Design review of a minibinder against a Gemmataceae DUF1569 protein

The starting design is a 66-residue minibinder with three helices and a short tail, modelled lying across both helices and loops of a DUF1569 domain-containing protein from Gemmataceae.

Target sequence: MPDRRKLTFATLDDAVRDAENLFAKGYDKAGNWDLAQVCFHLAEWMRYPIEGYPQLPLVLRPVFWLVRTAASKKIRNKILTEGFQAGGRTMPQTVSEPGGNASEAVAKLKDVAERFQGHTGPIHPSPLFGPLNKGDALQLQLLHCAHHLSFLIPK

Starting binder: SLPSFLASVIAKALRVAAGDGDDDDADDAYNGMQILIAAYYSNPDNFPESLEREVAEAERQRGEQQ

Predicted complex (target, then binder):
Amino acid sequence: MPDRRKLTFATLDDAVRDAENLFAKGYDKAGNWDLAQVCFHLAEWMRYPIEGYPQLPLVLRPVFWLVRTAASKKIRNKILTEGFQAGGRTMPQTVSEPGGNASEAVAKLKDVAERFQGHTGPIHPSPLFGPLNKGDALQLQLLHCAHHLSFLIPK
Amino acid sequence: SLPSFLASVIAKALRVAAGDGDDDDADDAYNGMQILIAAYYSNPDNFPESLEREVAEAERQRGEQQ
């Protein structure tokens, strides 16, 4: 498998441009997801802070509250300094079927990125990290984009 | 099992909160929360029975990329 890229994005526009370049040039995969899957996943997680997160099932809420109260700042700060870890599980509804329409998925990511950047209202508390200011929320989105796009290598 | 898995996640989080935990404990607590979410949302009617499969899948994916 090719080596994943090392990416850092200063803005969400830079991340969107990277996805557009992957679409225009084509790419090789260092990971399991195609471009449509990556863009769909990023767009879903990017819209949750501005539109609301899927609700946790009742049985899990006490455990999530405990972990969030006890450890979320350390976990968040580690991600902010070291980036996201490969190989984790995610919400399955944020992972689309392989072979989807990449042009539509890139356009969706661009639309959500524009809405995130223009959002002036409150940021919904993360079920994993709790309340976040917009600056920290943005930084996590940039790192998340860099993580998943790094598995796609432009030709 | 669900009680055993929850106990492990809780123990890791409490060690981190007490200042006894290392970076691996924080990572493990976070990954455990993601496994629980994945197990529930993949098939809510079969949760917690789906948890063992999601734990096995997460172990398999630890050596994979994404």
């Amino acid at each position: 498998m090719p080596d994943r890229r090392k990416l850092t994005f200063a803005t969400l526009d830079d991340a969107v441009r990277d996805a557009e370049n992957l679409f225009a040039k084509g790419y090789d995969k260092a990971g399991n997801w195609d471009l449509a899957q990556v863009c769909f996943h990023l767009a879903e997680w990017m819209r949750y802070p501005i539109e609301g997160y899927p609700q946790l099932p009742l049985v899990l809420r006490p455990v999530f509250w405990l972990v969030r109260t006890a450890a979320s700042k350390k976990i968040r700060n580690k991600i902010l300094t070291e980036g996201f870890q490969a190989g984790g599980r995610t919400m399955p509804q944020t992972v689309s079927e392989p072979g989807g329409n990449a042009s539509e998925a890139v356009a969706k990511l661009k639309d959500v990125a524009e809405r995130f950047q223009g959002h002036t209202g409150p940021i919904h508390p993360s079920p994993l990290f709790g309340p976040l200011n917009k600056g920290d929320a943005l930084q996590l989105q940039l790192l998340h984009c860099a993580h998943h796009l790094s598995f796609l290598i432009p030709k | 099992s669900l009680p055993s898995f929850l106990a492990s996640v809780i123990a890791k989080a409490l060690r981190v909160a007490a200042g006894d935990g290392d970076d691996d404990d924080a990572d493990d607590a976070y990954n455990g929360m993601q496994i629980l979410i994945a197990a529930y949302y993949s098939n809510p009617d079969n949760f917690p029975e789906s948890l063992e499969r999601e734990v096995a899948e997460a172990e398999r994916q630890r050596g994979e990329q994404q």

Binder helix 1 rests on the target's V63, L66, V67, A70 and A71. Helix 2 runs from target K78 across I75, F64 and L128 to P57 and P92. Helix 3 passes target R89, and the tail reaches target N32, W33 and F151. All structures and binding outcomes here are predictions, with no measured affinity behind them. Each trial swaps binder residues in the parent sequence, meaning the best design so far.

Trial 1. Y41L and Q65D go in together. Y41, on helix 2, packs against target P92 and hydrogen-bonds to the target's Q55 backbone, while Q65, in the tail, hydrogen-bonds to target N32 and touches target F151. Predicted binding is about flat, so neither swap is kept. Both positions lose their hydrogen bonds, but L41 meets target P54 and M91, and D65 still touches F151. The new nonpolar packing may offset the losses.

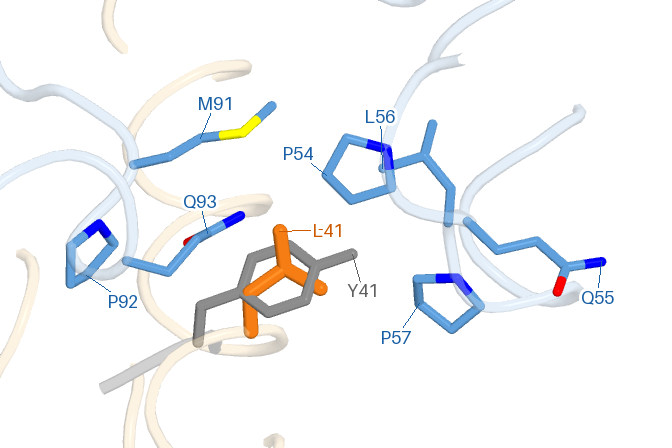
Y41L near target P54, M91 and P92, with the old side chain gray, the new one orange and target residues blue. Here and below, any dashes link polar atoms that lie close in one sampled model; some don't hold up in repeat predictions, and the text doesn't count them.

Trial 2. Y30H replaces a helix 2 ring lying against target I75, I79, L128 and F129, and E57Y replaces a helix 3 residue that grazes target R89. If tested, the pair should come out roughly level with the parent sequence, which stands. H30 keeps those partners except I79, and Y57 packs against R89. A smaller ring may suffice at 30, although the two effects could be cancelling.

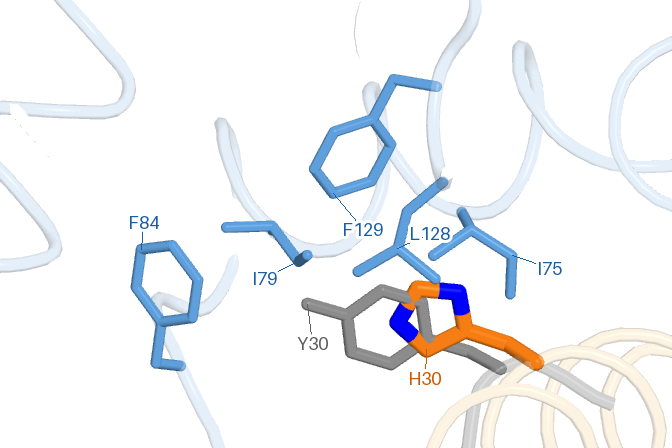
Y30H among target I75, I79, F84, L128 and F129.

Trial 3. Y41E puts an acid in place of the tyrosine that touches target Q55 and P92. Versus the parent sequence, it is predicted to bind worse and is dropped. The variant cannot be placed reliably on the target. A carboxylate probably suits this proline- and methionine-lined patch poorly, since partly burying a charge is costly.

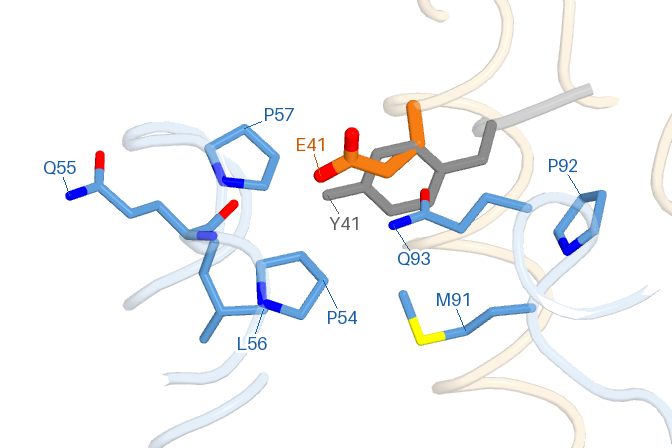
Y41E near target P54, Q55, P57, M91 and P92.

Trial 4. Q65D is tried alone, removing the glutamine that contacts target N32 and F151. The binder is expected to be neither appreciably tighter nor looser, and the parent sequence stays. D65 retains only the F151 contact, suggesting that the bonds to N32 add little. Y41L was therefore probably near neutral in trial 1 too.

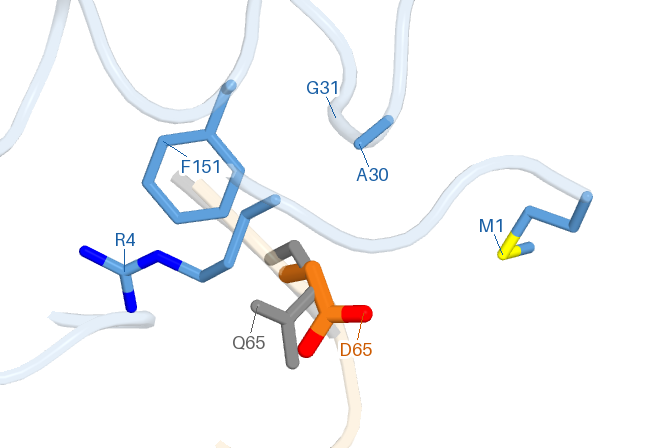
Q65D near target A30, G31 and F151.

Trial 5. Q65N shortens the same glutamine, beside target N32 and F151, while keeping its amide. The prediction is essentially unchanged binding, so the swap is left behind. N65 keeps F151 and the backbone pairing with N32, and adds a hydrogen bond to the target's A30 backbone. Binder Q66 loses its bond to target H148. The tail seems able to trade polar contacts cheaply.

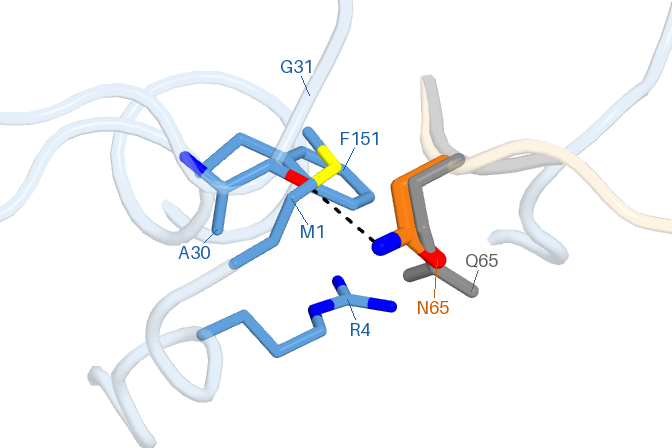
Q65N near target A30, G31 and F151.

Trial 6. A29Y and Q65Y introduce tyrosines at a helix 2 position that just brushes target V67 and at the tail position touching target N32 and F151. This variant should fall far behind the parent sequence and is discarded. No dependable binding arrangement emerges. A rigid, bulky ring may crowd either site, but the trial cannot say which.

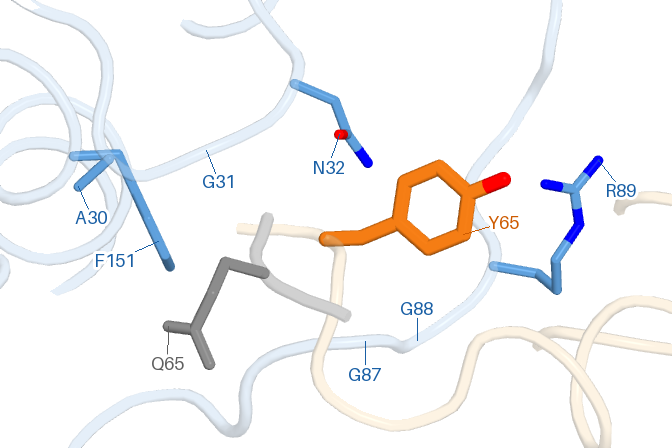
Q65Y, with the variant laid onto the earlier design's pose, near target N32, G87, R89 and F151.

Trial 7. E54K reverses the charge of a helix 3 residue salt-bridged to target R89, and Q65I makes the contact with target N32 and F151 nonpolar. The pair is predicted to bind worse than the parent sequence and is not retained. Its placement on the target is uncertain. Lysine could repel R89, or branched isoleucine could fit the tail site badly; neither is tested alone.

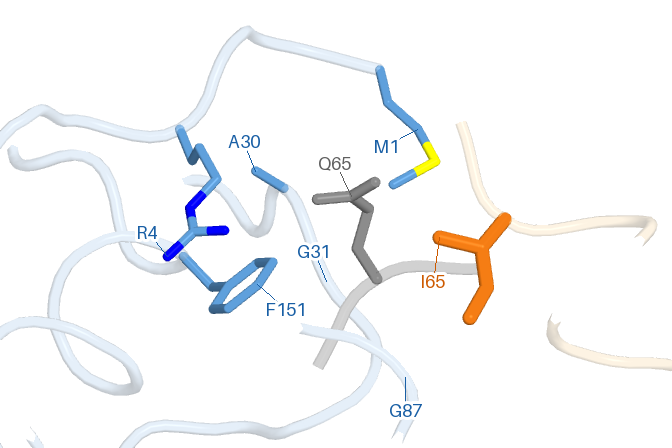
Q65I, with the variant laid onto the earlier design's pose, near target A30, G31, G87 and F151.

Trial 8. E57A trims the glutamate that grazes target R89. This likely leaves the binder about as tight as the parent sequence, which is kept. A57 is equally marginal to the interface, and binder Q61 gains a hydrogen bond to the target's G88 backbone. Position 57 appears too peripheral to matter much.

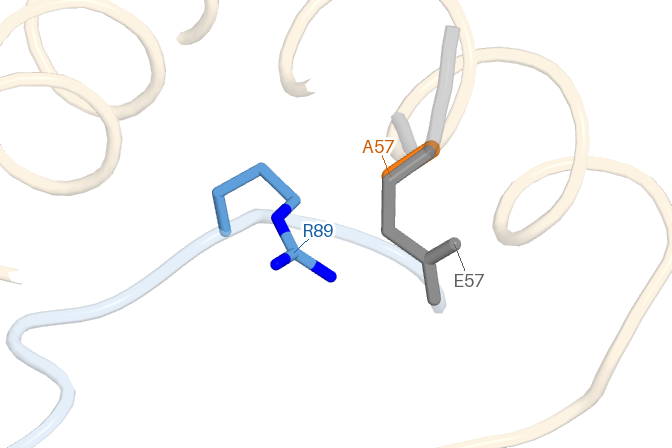
E57A beside target R89.

Trial 9. Y30F removes the hydroxyl from the ring against target I75, I79, L128 and F129, while Q65E charges the residue touching target N32 and F151. Computed binding is about the same, and neither swap advances. F30 holds its partners apart from I79, E65 keeps only F151, and binder D23 moves from target K78 to a salt bridge with target K74. The hydroxyl at 30 looks dispensable.

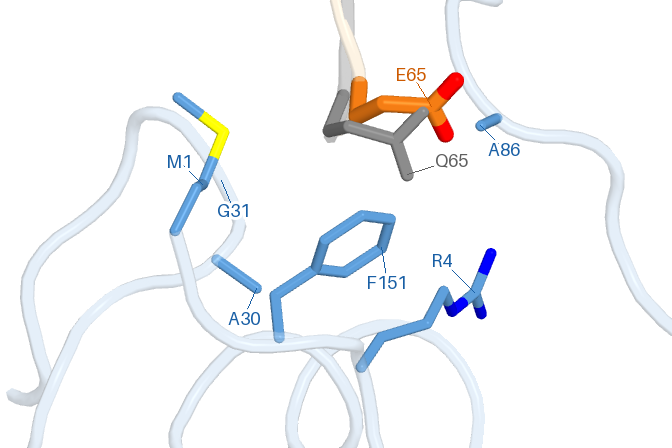
Q65E near target A30, G31, A86 and F151.

Trial 10. I37L reshapes a helix 2 side chain resting on target F64 and M91, and Y41F takes the hydroxyl off the ring by target Q55 and P92. The pair is expected to come out ahead and becomes the parent sequence. L37 adds target L128 to its contacts. F41 gives up the Q55 hydrogen bond but packs against target P54, M91, P92 and Q93. Broader packing on this largely nonpolar surface plausibly explains the gain, though neither swap can claim it individually.

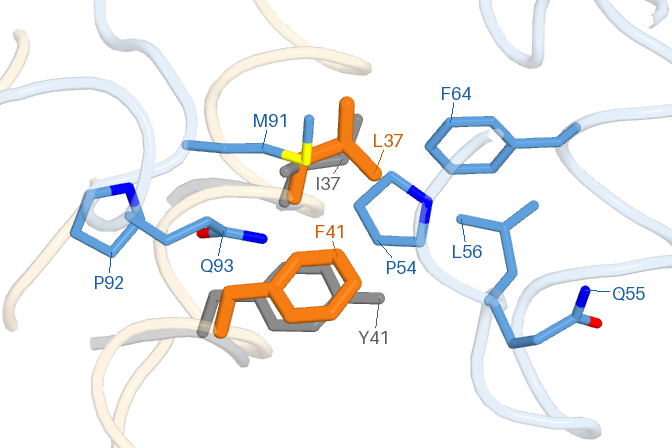
Y41F and I37L near target P54, F64, M91, P92 and Q93.

Trial 11. E54A removes the acid that pairs with target R89. Versus the new parent sequence, it is predicted to bind worse and is set aside. A54 hardly reaches the arginine, and binder Q61 stops packing against it, although binder Q34 and A38 move into contact. A small nonpolar side chain may be a poor neighbor for this charged residue, but the contact changes do not settle the cause.

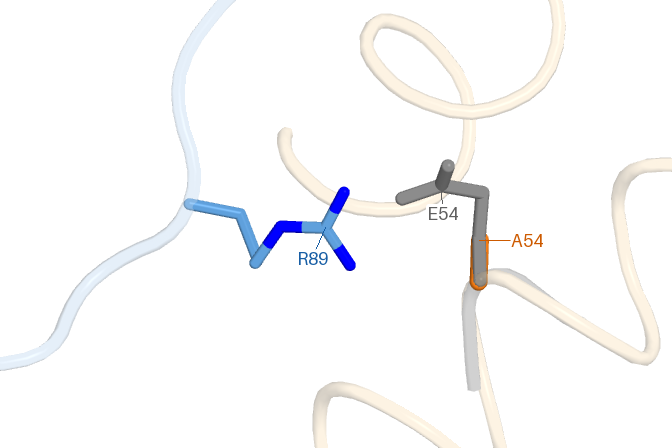
E54A beside target R89.

Trial 12. E64Y replaces a tail glutamate hydrogen-bonded to target N32. Modelled binding is neither clearly tighter nor looser, so the parent sequence holds. Y64 finds no lasting partner, and binder Q65 loses its backbone pairing with N32 and its packing on target F151. These tail contacts again seem to contribute little.

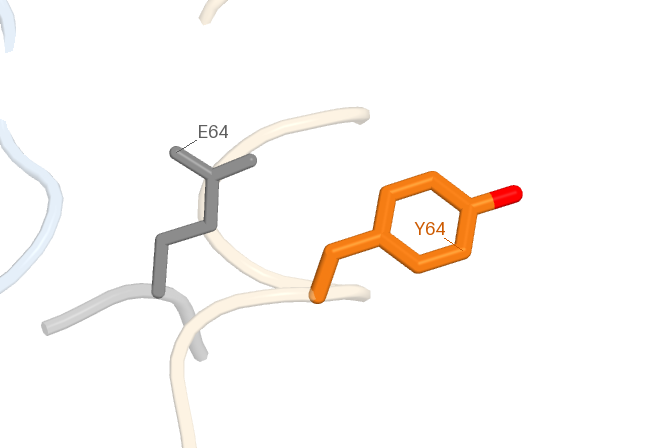
E64Y, with the old binder laid onto the new pose and no target residue close enough to draw.

Trial 13. A26I enlarges a helix 2 alanine that only skims target I75 and K78. Predicted binding is up, and the swap joins the parent sequence. I26 packs against target K74, I75 and K78. It probably fills space that alanine leaves open, using the nonpolar stems of the lysines as well as the isoleucine between them.

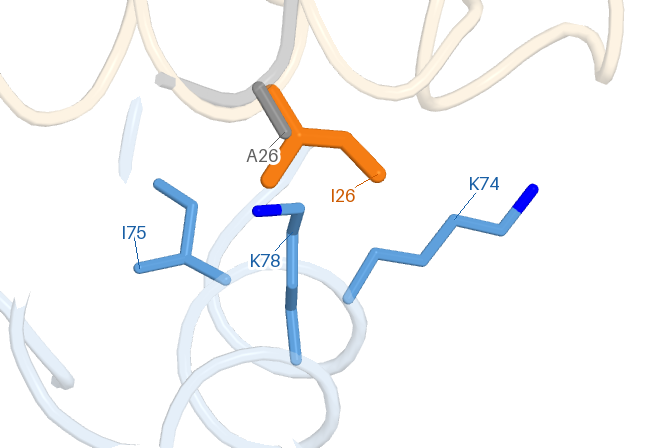
A26I against target K74, I75 and K78.

Trial 14. A29L enlarges the alanine a turn further along, which in this parent lightly touches target I75. It should come out far ahead and is carried forward. L29 packs against target V67. Elsewhere, binder A13 gains target L66, binder Y40 gains target V59, and binder Y30 exchanges target L128 for F84. Leucine likely fills a nonpolar gap and helps seat the helices. The tyrosine of trial 6 may have been too large here, though Q65Y clouds that comparison.

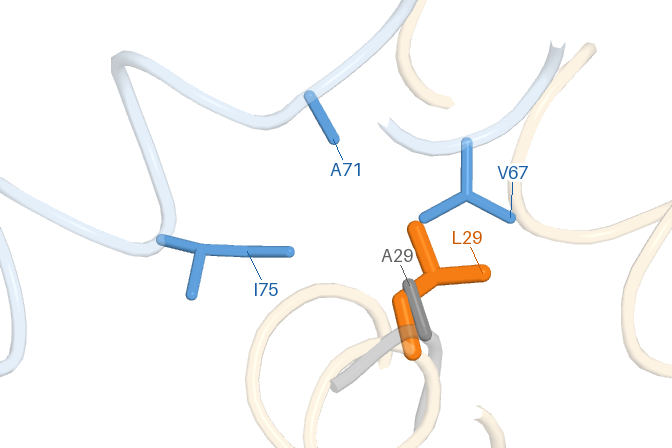
A29L near target V67, A71 and I75.

Trial 15. Y30M substitutes a flexible chain for the ring now touching target I75, I79, F84 and F129. It is predicted to bind worse than the parent sequence and is dropped. M30 loses F84, while binder Q34 and Y40 lose target L128 and V59 respectively. Since histidine and phenylalanine were tolerated in earlier paired swaps, this site may prefer a flat ring.

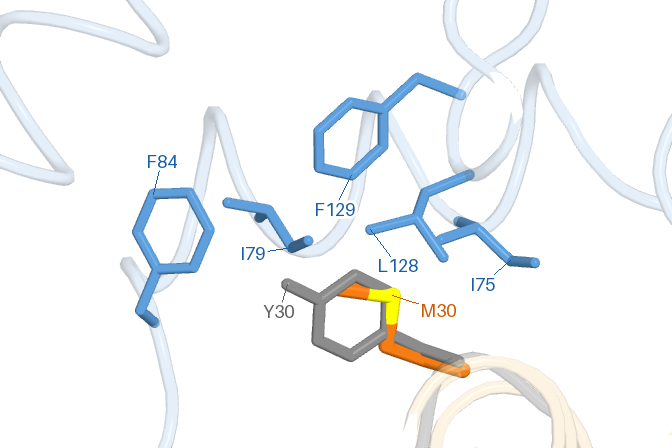
Y30M among target I75, I79, F84, L128 and F129.

Trial 16. E54H puts histidine in place of the glutamate salt-bridged to target R89. The binder likely ends up about as tight as the parent sequence, which remains. H54 makes only glancing contact with R89, and binder Q61 loses its packing on target G87. The salt bridge thus appears nonessential, and the contacts do not explain why histidine fares better than alanine.

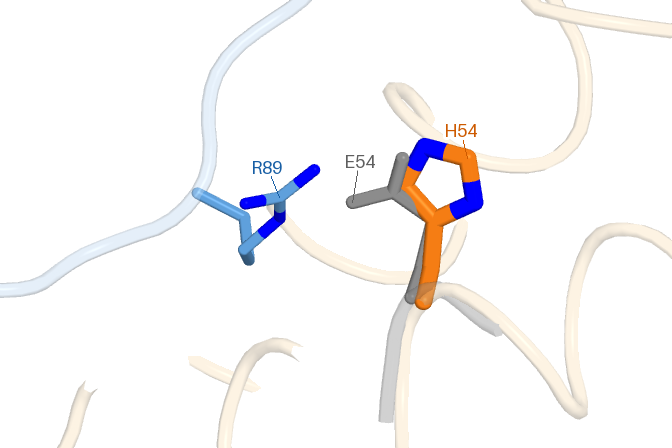
E54H beside target R89.

The best design overall comes from trial 14 and carries A26I, A29L, I37L and Y41F. It is predicted to bind far better than the start, with a confidently modelled interface.

Final binder: SLPSFLASVIAKALRVAAGDGDDDDIDDLYNGMQILLAAYFSNPDNFPESLEREVAEAERQRGEQQ

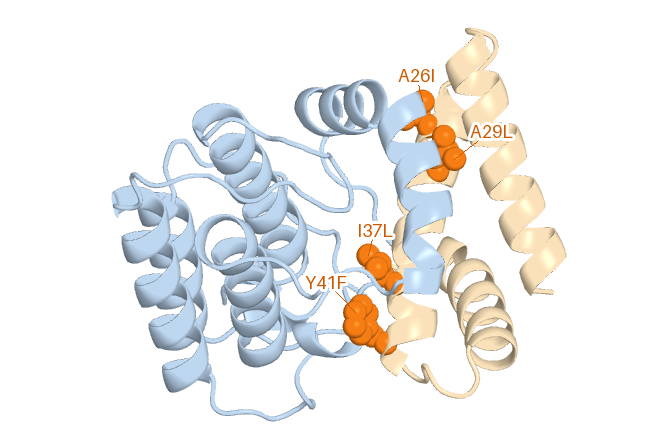
The final complex, with the target pale blue, the binder pale orange and side chains that differ from the start as orange spheres.

The predictions favor a well-filled nonpolar face on binder helix 2. They point to isoleucine at 26 against target K74, I75 and K78, leucine at 29 against target V67, and a ring at 30 near target I75 and F129. Leucine at 37 and phenylalanine at 41 are favored as a pair, covering target F64, M91 and P92. Binder M33, L36 and helix 1 add nonpolar contacts, and binder D27 pairs with target K78, but these were never varied. Glutamate or histidine serves at 54, position 57 is permissive, and 65 accepts acids and amides. The predictions argue against glutamate at 41, methionine at 30 and alanine at 54, and against the combinations A29Y with Q65Y and E54K with Q65I.